# Substitutions in a nanobody against Pepyhexavirus Gp073

The target was Gp073 from Pepyhexavirus: MTEMKNDTAPKPMTTDLLMAYLYNVIDHHPVDEQFVMIGDEDLIVSMNLKNRKVTFLSDRMLKDGEVAKAPVTTNMLMKYLELATGGIFHAVLNEPVMIGMDELVHAEVIDNRVILQTAHDYLAAQ

The starting nanobody, numbered sequentially along its chain, was: QVQLVESGGGLVQPGGSLRLSCVASGFTLSGSIMNWFRQAPGKEREFVAGVIVGYDFTYYADSVKGRFTVSRDDAKNTVYLQMNSLKPEDTGVYYCKRDVYRSGDSLWGQGTQVTVSS

Co-folded model of the target and the binder:
């Protein structure tokens, strides 16, 4: 839907920007029960708050002893963001969303799935 | 053939406990938002508690915090509501709901009656 122009260094997306994007996407695309992707191949299998930042992990990012949880749909992602920001953690809104140790920099819809990208993912897809 | 069936309701004295069950059929609970609502006579349905299934992230209405607990059993495709320290104000029909943001796609159970009375 939205075209990204030739931008080689996109800015980090904060939690509030991701939420605004997802509200718009849910209105316009049947994404809500689809799994959210990280880059081309990975699913979100962990959602945590870490240093007041919403942090997503794929299976490849899990450490020894960590167990993958259910893959995350757009519905689940939205609910988690609302709960994480709606209580005592209002400061989370202005912080970058993290994917592992990297910042989320881009979101888009491809084939009715929300795709989240780090800078590496975004540049590799160009 | 997709449905939710609640059970476990009944009559209990104030201060008592009940455990409600919500069994899903026709889909796997994994990847779902499961919420409990209740409706007292003459009142609108109100949120009670919920869970993002597959995660430990539970959430509760203020009126039930510390008294009610949501849990699940993936092998039985079931979500539970453990209700402790019950009060007469907890009386009502309890519904489970598979919640989605596209509201027309949400799924409701048929409800189970809880009555808290001396």

All structures and outcomes below were computed, and none was confirmed by experiment.

## Phenylalanine in place of Tyr101

Phenylalanine in place of Tyr101, in the nanobody's CDR3 loop, appeared to leave predicted binding about the same. Removing the hydroxyl cost hydrogen bonds to the target's Glu82 and Lys79 backbone. The ring still lay against target Met78, Lys79 and Glu82 and exchanged Ile26 for Tyr23, while the backbone kept its hydrogen bond to target Asn75. The hydroxyl therefore seemed dispensable, and the starting sequence remained the working design.

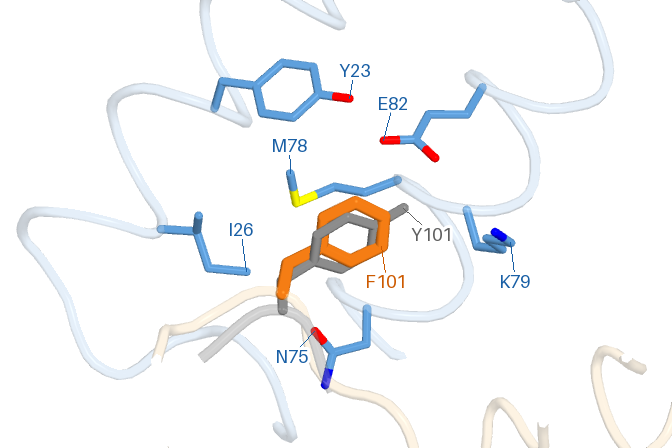
Phenylalanine (orange) in place of Tyr101 (gray), with target residues including Tyr23, Lys79 and Glu82 in blue. Each close-up shows one of several predicted models, with close polar atoms joined by dashes; the discussion ignores those that don't recur across predictions.

## Threonine in place of Ile33

The mutant with threonine in place of Ile33, in CDR1, behaved as a weaker binder in the prediction. Isoleucine had rested against the target's Asn75 and Lys79. The mutant could not be placed reliably, but the smaller, more polar threonine may have covered that surface less well.

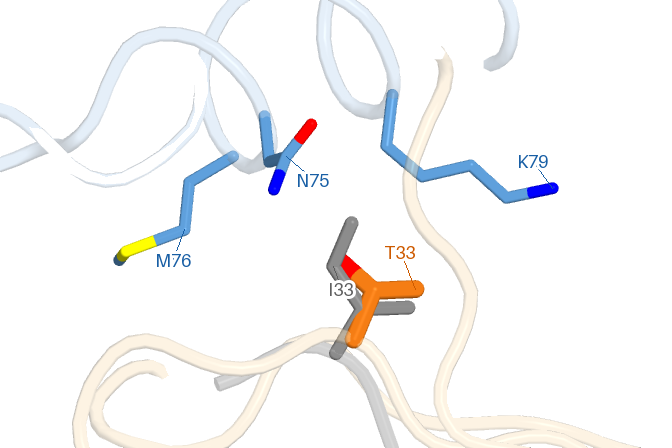
Threonine in place of Ile33, near target Asn75, Met76 and Lys79.

## Tryptophan in place of Phe57

If tested, tryptophan in place of Phe57, in CDR2, was expected to come out behind the working design. Phenylalanine had touched the target's helical residues Tyr80 and Leu83. The larger indole may have fitted poorly there, although the mutant's position was too uncertain to tell.

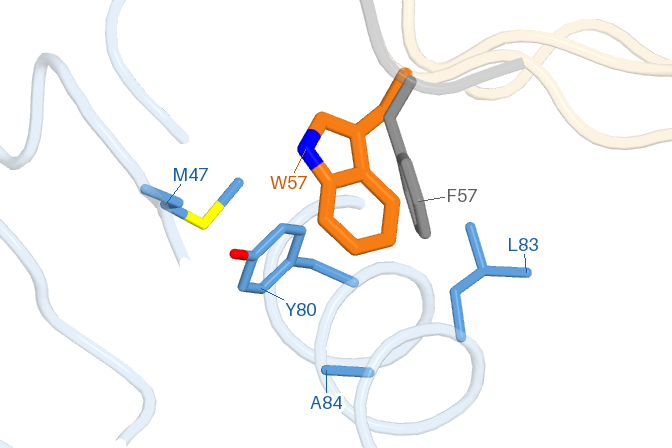
Tryptophan in place of Phe57, near target Met47, Tyr80 and Leu83.

## Phenylalanine in place of Tyr55

Phenylalanine in place of Tyr55, in CDR2, appeared to make no real difference to predicted binding. The ring kept its contacts with target Ser46, Met47, Lys69, Val72 and Met76. The hydroxyl's hydrogen bond to the target's Ala70 backbone disappeared, but the nanobody's Gly54 backbone formed one instead, perhaps compensating. The working design kept tyrosine.

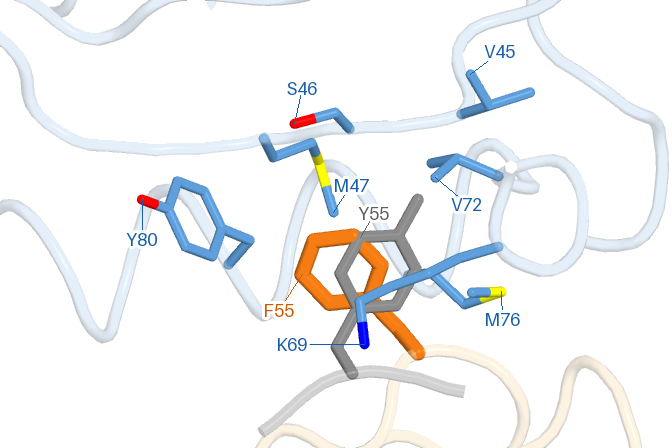
Phenylalanine in place of Tyr55, near target Met47, Lys69 and Val72.

## Tyrosine in place of Gly31

The mutant with tyrosine in place of Gly31, in CDR1, was modelled as an improved binder. Glycine, which lacks a side chain, had only grazed target Thr73 and Met76. Tyrosine reached target Phe35 and Ala70, and the nanobody's Ile52 gained a contact with target Leu83. Burying more nonpolar surface probably helped, and this mutant became the working design.

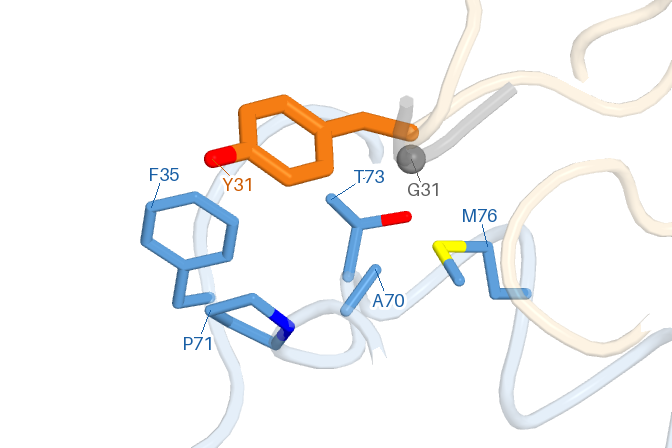
Tyrosine in place of Gly31, near target Phe35, Ala70 and Thr73.

## Histidine in place of Tyr31, arginine in place of Tyr59

Histidine in place of Tyr31 with arginine in place of Tyr59 was expected to fall far behind the working design. Tyr31 had covered target Phe35 and Ala70, and Tyr59, in CDR2, had lain against target Lys79 and Leu83. No dependable complex emerged. Arginine may have been repelled by the lysine, but the two effects could not be separated.

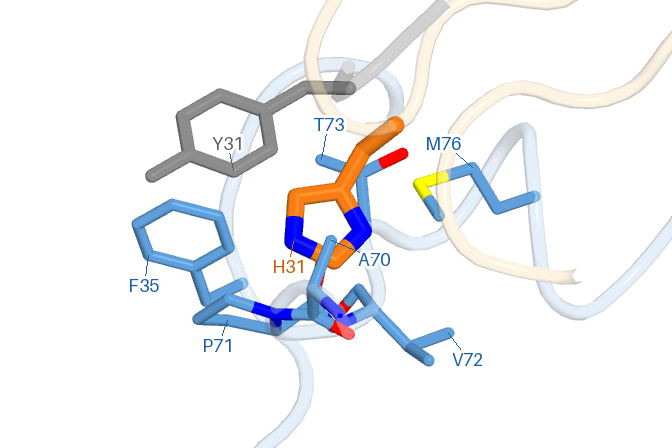
Histidine in place of Tyr31, overlaid on the earlier pose near target Phe35 and Ala70.

## Aspartate in place of Val100

Aspartate in place of Val100, in CDR3, appeared to impair predicted binding severely. Valine had touched target Asn75, close to the acidic Asp32 and Glu33. The mutant's placement was uncertain, but repulsion between the new carboxylate and that acidic pair was a likely cause.

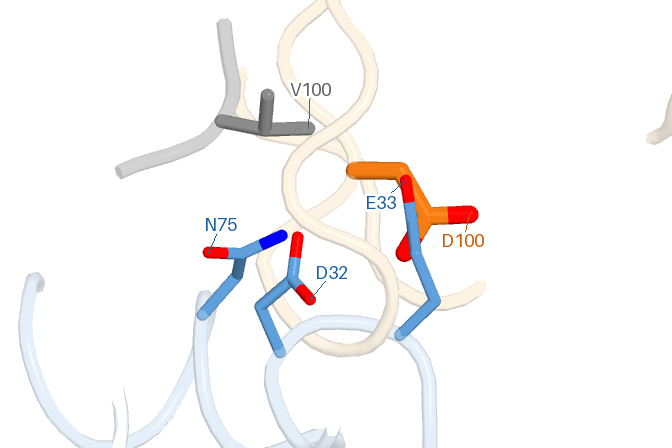
Aspartate in place of Val100, overlaid on the earlier pose near target Asp32, Glu33 and Asn75.

## Glutamate in place of Tyr55, aspartate in place of Val100

The mutant with glutamate in place of Tyr55 and aspartate in place of Val100 behaved as a badly compromised binder in the prediction. It gave up a ring that had touched target Met47, Val72 and Met76, along with the valine beside target Asn75, and found no convincing orientation. Because the aspartate had been very damaging alone, glutamate's share remained unknown.

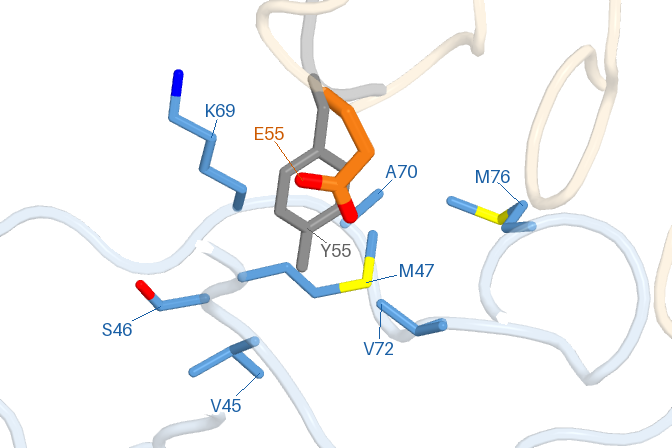
Glutamate in place of Tyr55, overlaid on the earlier pose near target Met47, Lys69 and Met76.

## Proline in place of Ile52, phenylalanine in place of Tyr101

If tested, proline in place of Ile52 with phenylalanine in place of Tyr101 was expected to trail the working design by a wide margin. Ile52, in CDR2, had nestled among target Met76, Lys79, Tyr80 and Leu83, while Tyr101 had hydrogen-bonded to target Glu82. The new contacts were unresolved. Since phenylalanine had been tolerated earlier, suspicion fell on proline, which restricts the backbone and may have distorted the loop.

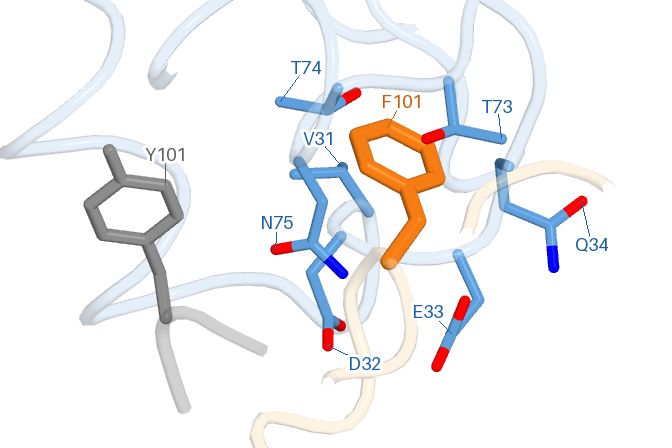
Phenylalanine in place of Tyr101, overlaid on the earlier pose with target Asp32, Glu33 and Asn75.

## Tryptophan in place of Phe57, with Tyr31 present

Tryptophan in place of Phe57 appeared to impair predicted binding in this background too. Both rings touched the same target residues, Met47 and Tyr80, so the contacts did not explain the loss.

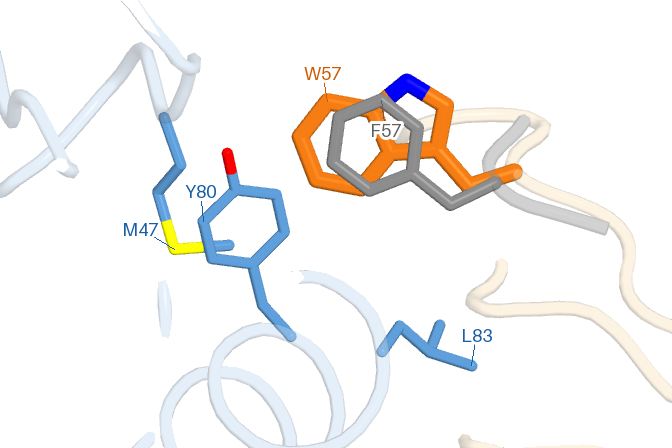
Tryptophan in place of Phe57, beside target Met47, Tyr80 and Leu83.

## Aspartate in place of Tyr59

The mutant with aspartate in place of Tyr59 was modelled as a much poorer binder. A salt bridge with target Lys79 might have seemed plausible, but no reliable arrangement emerged. Lysine also has a long hydrocarbon stem, and the tyrosine ring probably covered that stem and target Leu83 better than a short, charged side chain could.

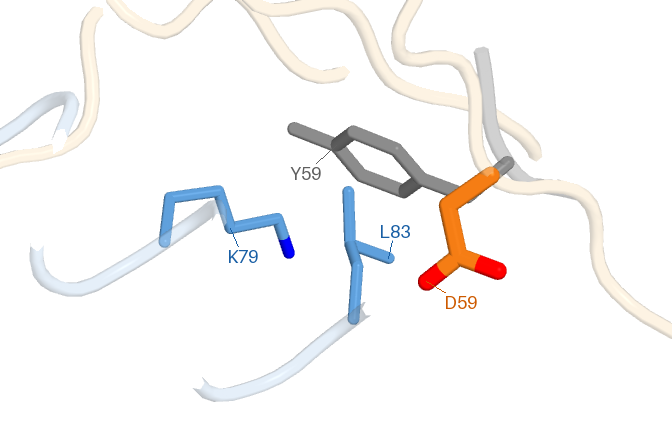
Aspartate in place of Tyr59, near target Lys79 and Leu83.

## Asparagine in place of both Val100 and Asp105

Asparagine in place of both Val100 and Asp105, in CDR3, was expected to come out ahead of the working design. Where valine had simply touched target Asn75, Asn100 hydrogen-bonded to target Asp32, Glu33 and Asn75. Asp105 had held a negative charge near target Asp32, whereas Asn105 formed a hydrogen bond with it.

Elsewhere, the nanobody's Ser103 backbone gained a hydrogen bond to target Asp27, while its Phe57 and Tyr101 lost touch with target Met47 and Ile26, respectively. Neutral amides can donate hydrogen bonds to carboxylates without repulsion, which plausibly explained the gain, though neither substitution could be credited alone. Both entered the working design.

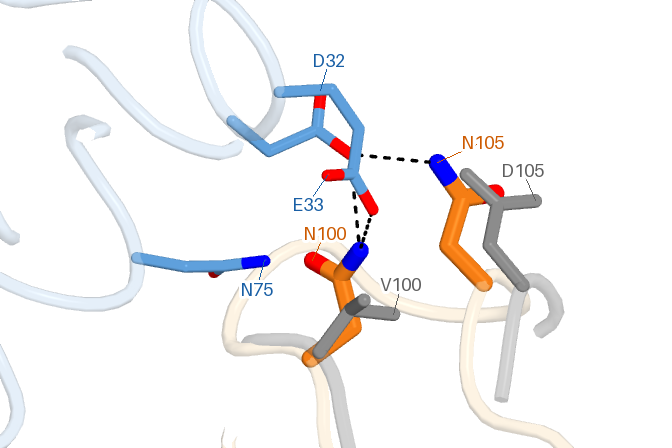
Asparagine in place of Val100 and Asp105, near target Asp32, Glu33 and Asn75.

## Alanine in place of Tyr59

Alanine in place of Tyr59 appeared to weaken predicted binding greatly. Tyrosine had spanned target Lys79 and Leu83, whereas alanine only brushed the leucine. As no charge was introduced, this suggested that losing the large side chain was costly in itself.

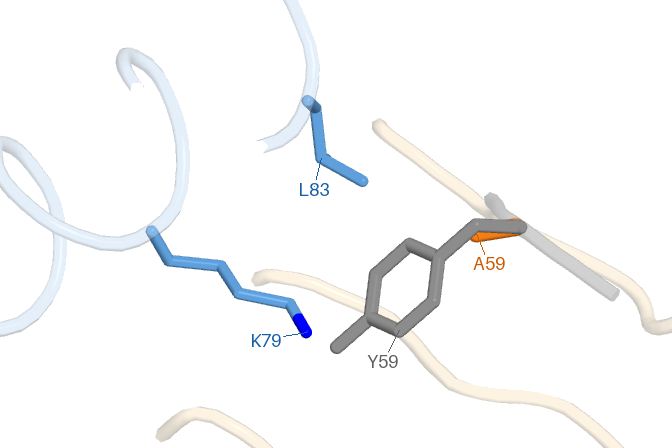
Alanine in place of Tyr59, near target Lys79 and Leu83.

## Isoleucine in place of Tyr55

The mutant with isoleucine in place of Tyr55 behaved, in the prediction, much like the working design. Tyrosine had made broad contacts and hydrogen-bonded to the backbone of target Val45, Ser46 and Ala70. Isoleucine touched only target Lys69, and the nanobody's Ile52 lost its contact with target Leu83. A backbone hydrogen bond between nanobody Gly54 and target Ala70 again appeared and may have offset the losses. Tyrosine was retained, but its many contacts did not seem essential.

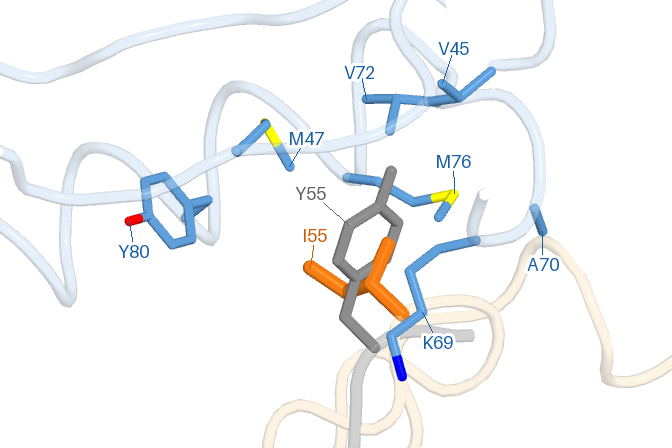
Isoleucine in place of Tyr55, near target Val45, Lys69 and Ala70.

## Glutamate in place of Tyr55, aspartate in place of Asn100

If tested, glutamate in place of Tyr55 with aspartate in place of Asn100 was expected to land far behind the working design. The complex could not be modelled with confidence. Tyr55 had bonded to the target's backbone and Asn100 to its Asp32 and Glu33, but carboxylates cannot donate such hydrogen bonds. Repulsion at nanobody position 100 was again plausible, although glutamate may have contributed.

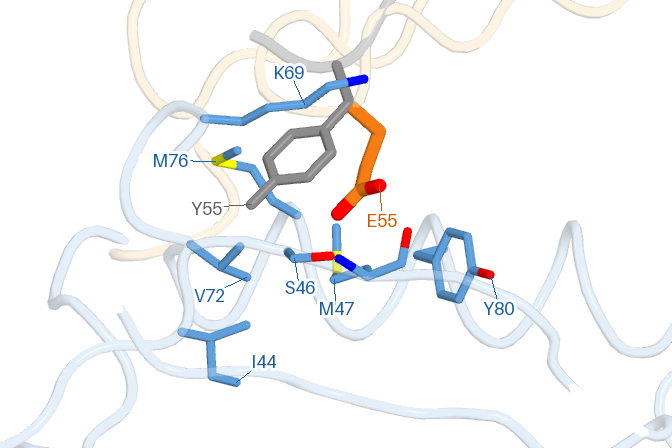
Glutamate in place of Tyr55, overlaid on the earlier pose near target Ser46, Met47 and Lys69.

## Glycine in place of Arg98

Glycine in place of Arg98, at the base of CDR3, appeared to damage predicted binding heavily. Arginine had formed a salt bridge with target Glu33, and the mutant had no well-defined placement. Losing that charge pair was a likely cause, though glycine may also have loosened the loop.

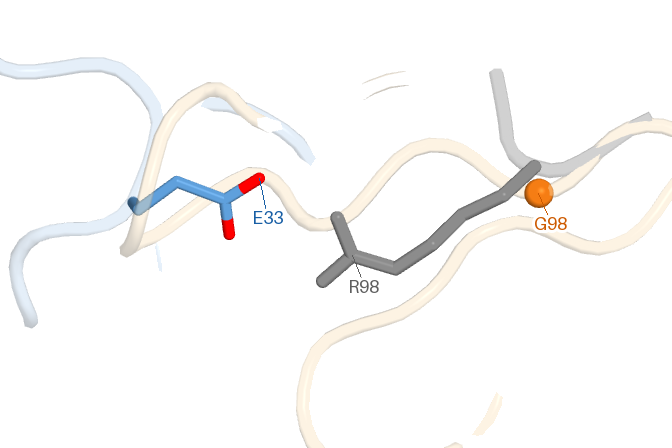
Glycine in place of Arg98, overlaid on the earlier pose near target Glu33.

## Serine in place of Asp99

The mutant with serine in place of Asp99, in CDR3, was modelled as a far weaker binder. Aspartate had made only glancing contact with target Asn75, and the mutant gave no trustworthy complex, so the contacts offered no explanation. Asp99 may instead have supported the loop's shape.

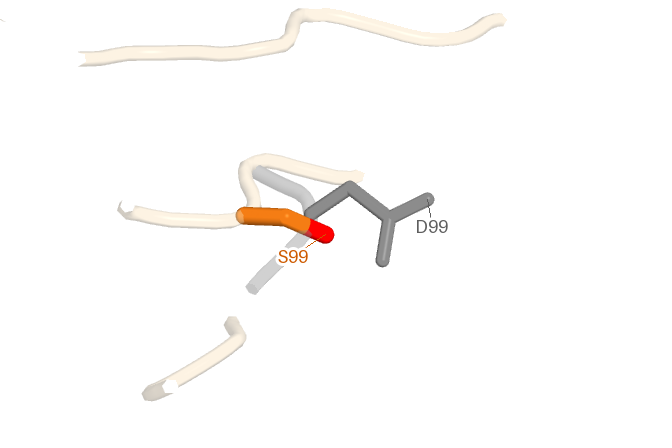
Serine in place of Asp99, overlaid on the earlier pose with no target residue close enough to draw.

## Serine in place of Tyr31, valine in place of Tyr59

Serine in place of Tyr31 with valine in place of Tyr59 was expected to come out far behind the working design. Smaller side chains replaced one ring against target Phe35 and Ala70 and another against target Lys79 and Leu83, leaving the binding mode uncertain. Lost packing probably mattered, but the blame could not be divided.

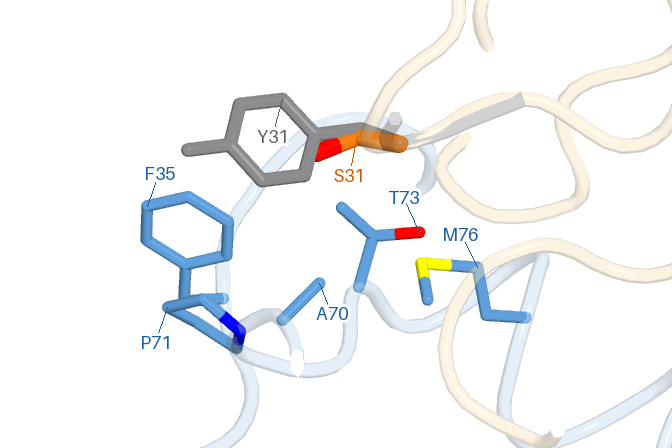
Serine in place of Tyr31, overlaid on the earlier pose near target Phe35 and Ala70.

## What the predictions favored

The best design carried tyrosine in place of Gly31 and asparagine in place of both Val100 and Asp105. It was predicted to bind far better than the starting nanobody, with a confidently modelled interface.

Its sequence was: QVQLVESGGGLVQPGGSLRLSCVASGFTLSYSIMNWFRQAPGKEREFVAGVIVGYDFTYYADSVKGRFTVSRDDAKNTVYLQMNSLKPEDTGVYYCKRDNYRSGNSLWGQGTQVTVSS

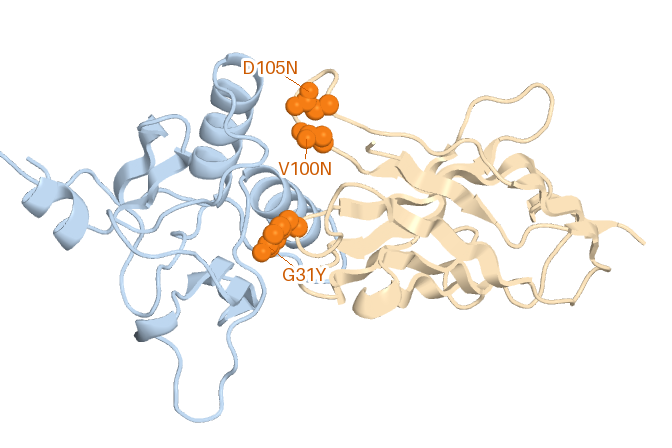
The final complex, with the target pale blue, the nanobody pale orange and the substituted side chains as orange spheres.

Along the target's helical surface from Asn75 to Leu83, the predictions favored hydrophobic and aromatic side chains: the nanobody's Ile33, Ile52, Phe57, Tyr59 and a ring at 101, whose hydroxyl seemed optional. They also favored tyrosine at nanobody position 31, reaching target Phe35, while position 55 accepted tyrosine, phenylalanine or isoleucine.

Facing the target's acidic Asp32 and Glu33, they favored a positive charge and neutral hydrogen-bond donors, supplied by the nanobody's Arg98 and its paired Asn100 and Asn105.

In the nanobody, the predictions argued against aspartate at 100, threonine at 33, tryptophan at 57, shrinking Tyr59, removing Arg98 and, less certainly, proline at 52. They also favored keeping Asp99, even though it hardly met the target.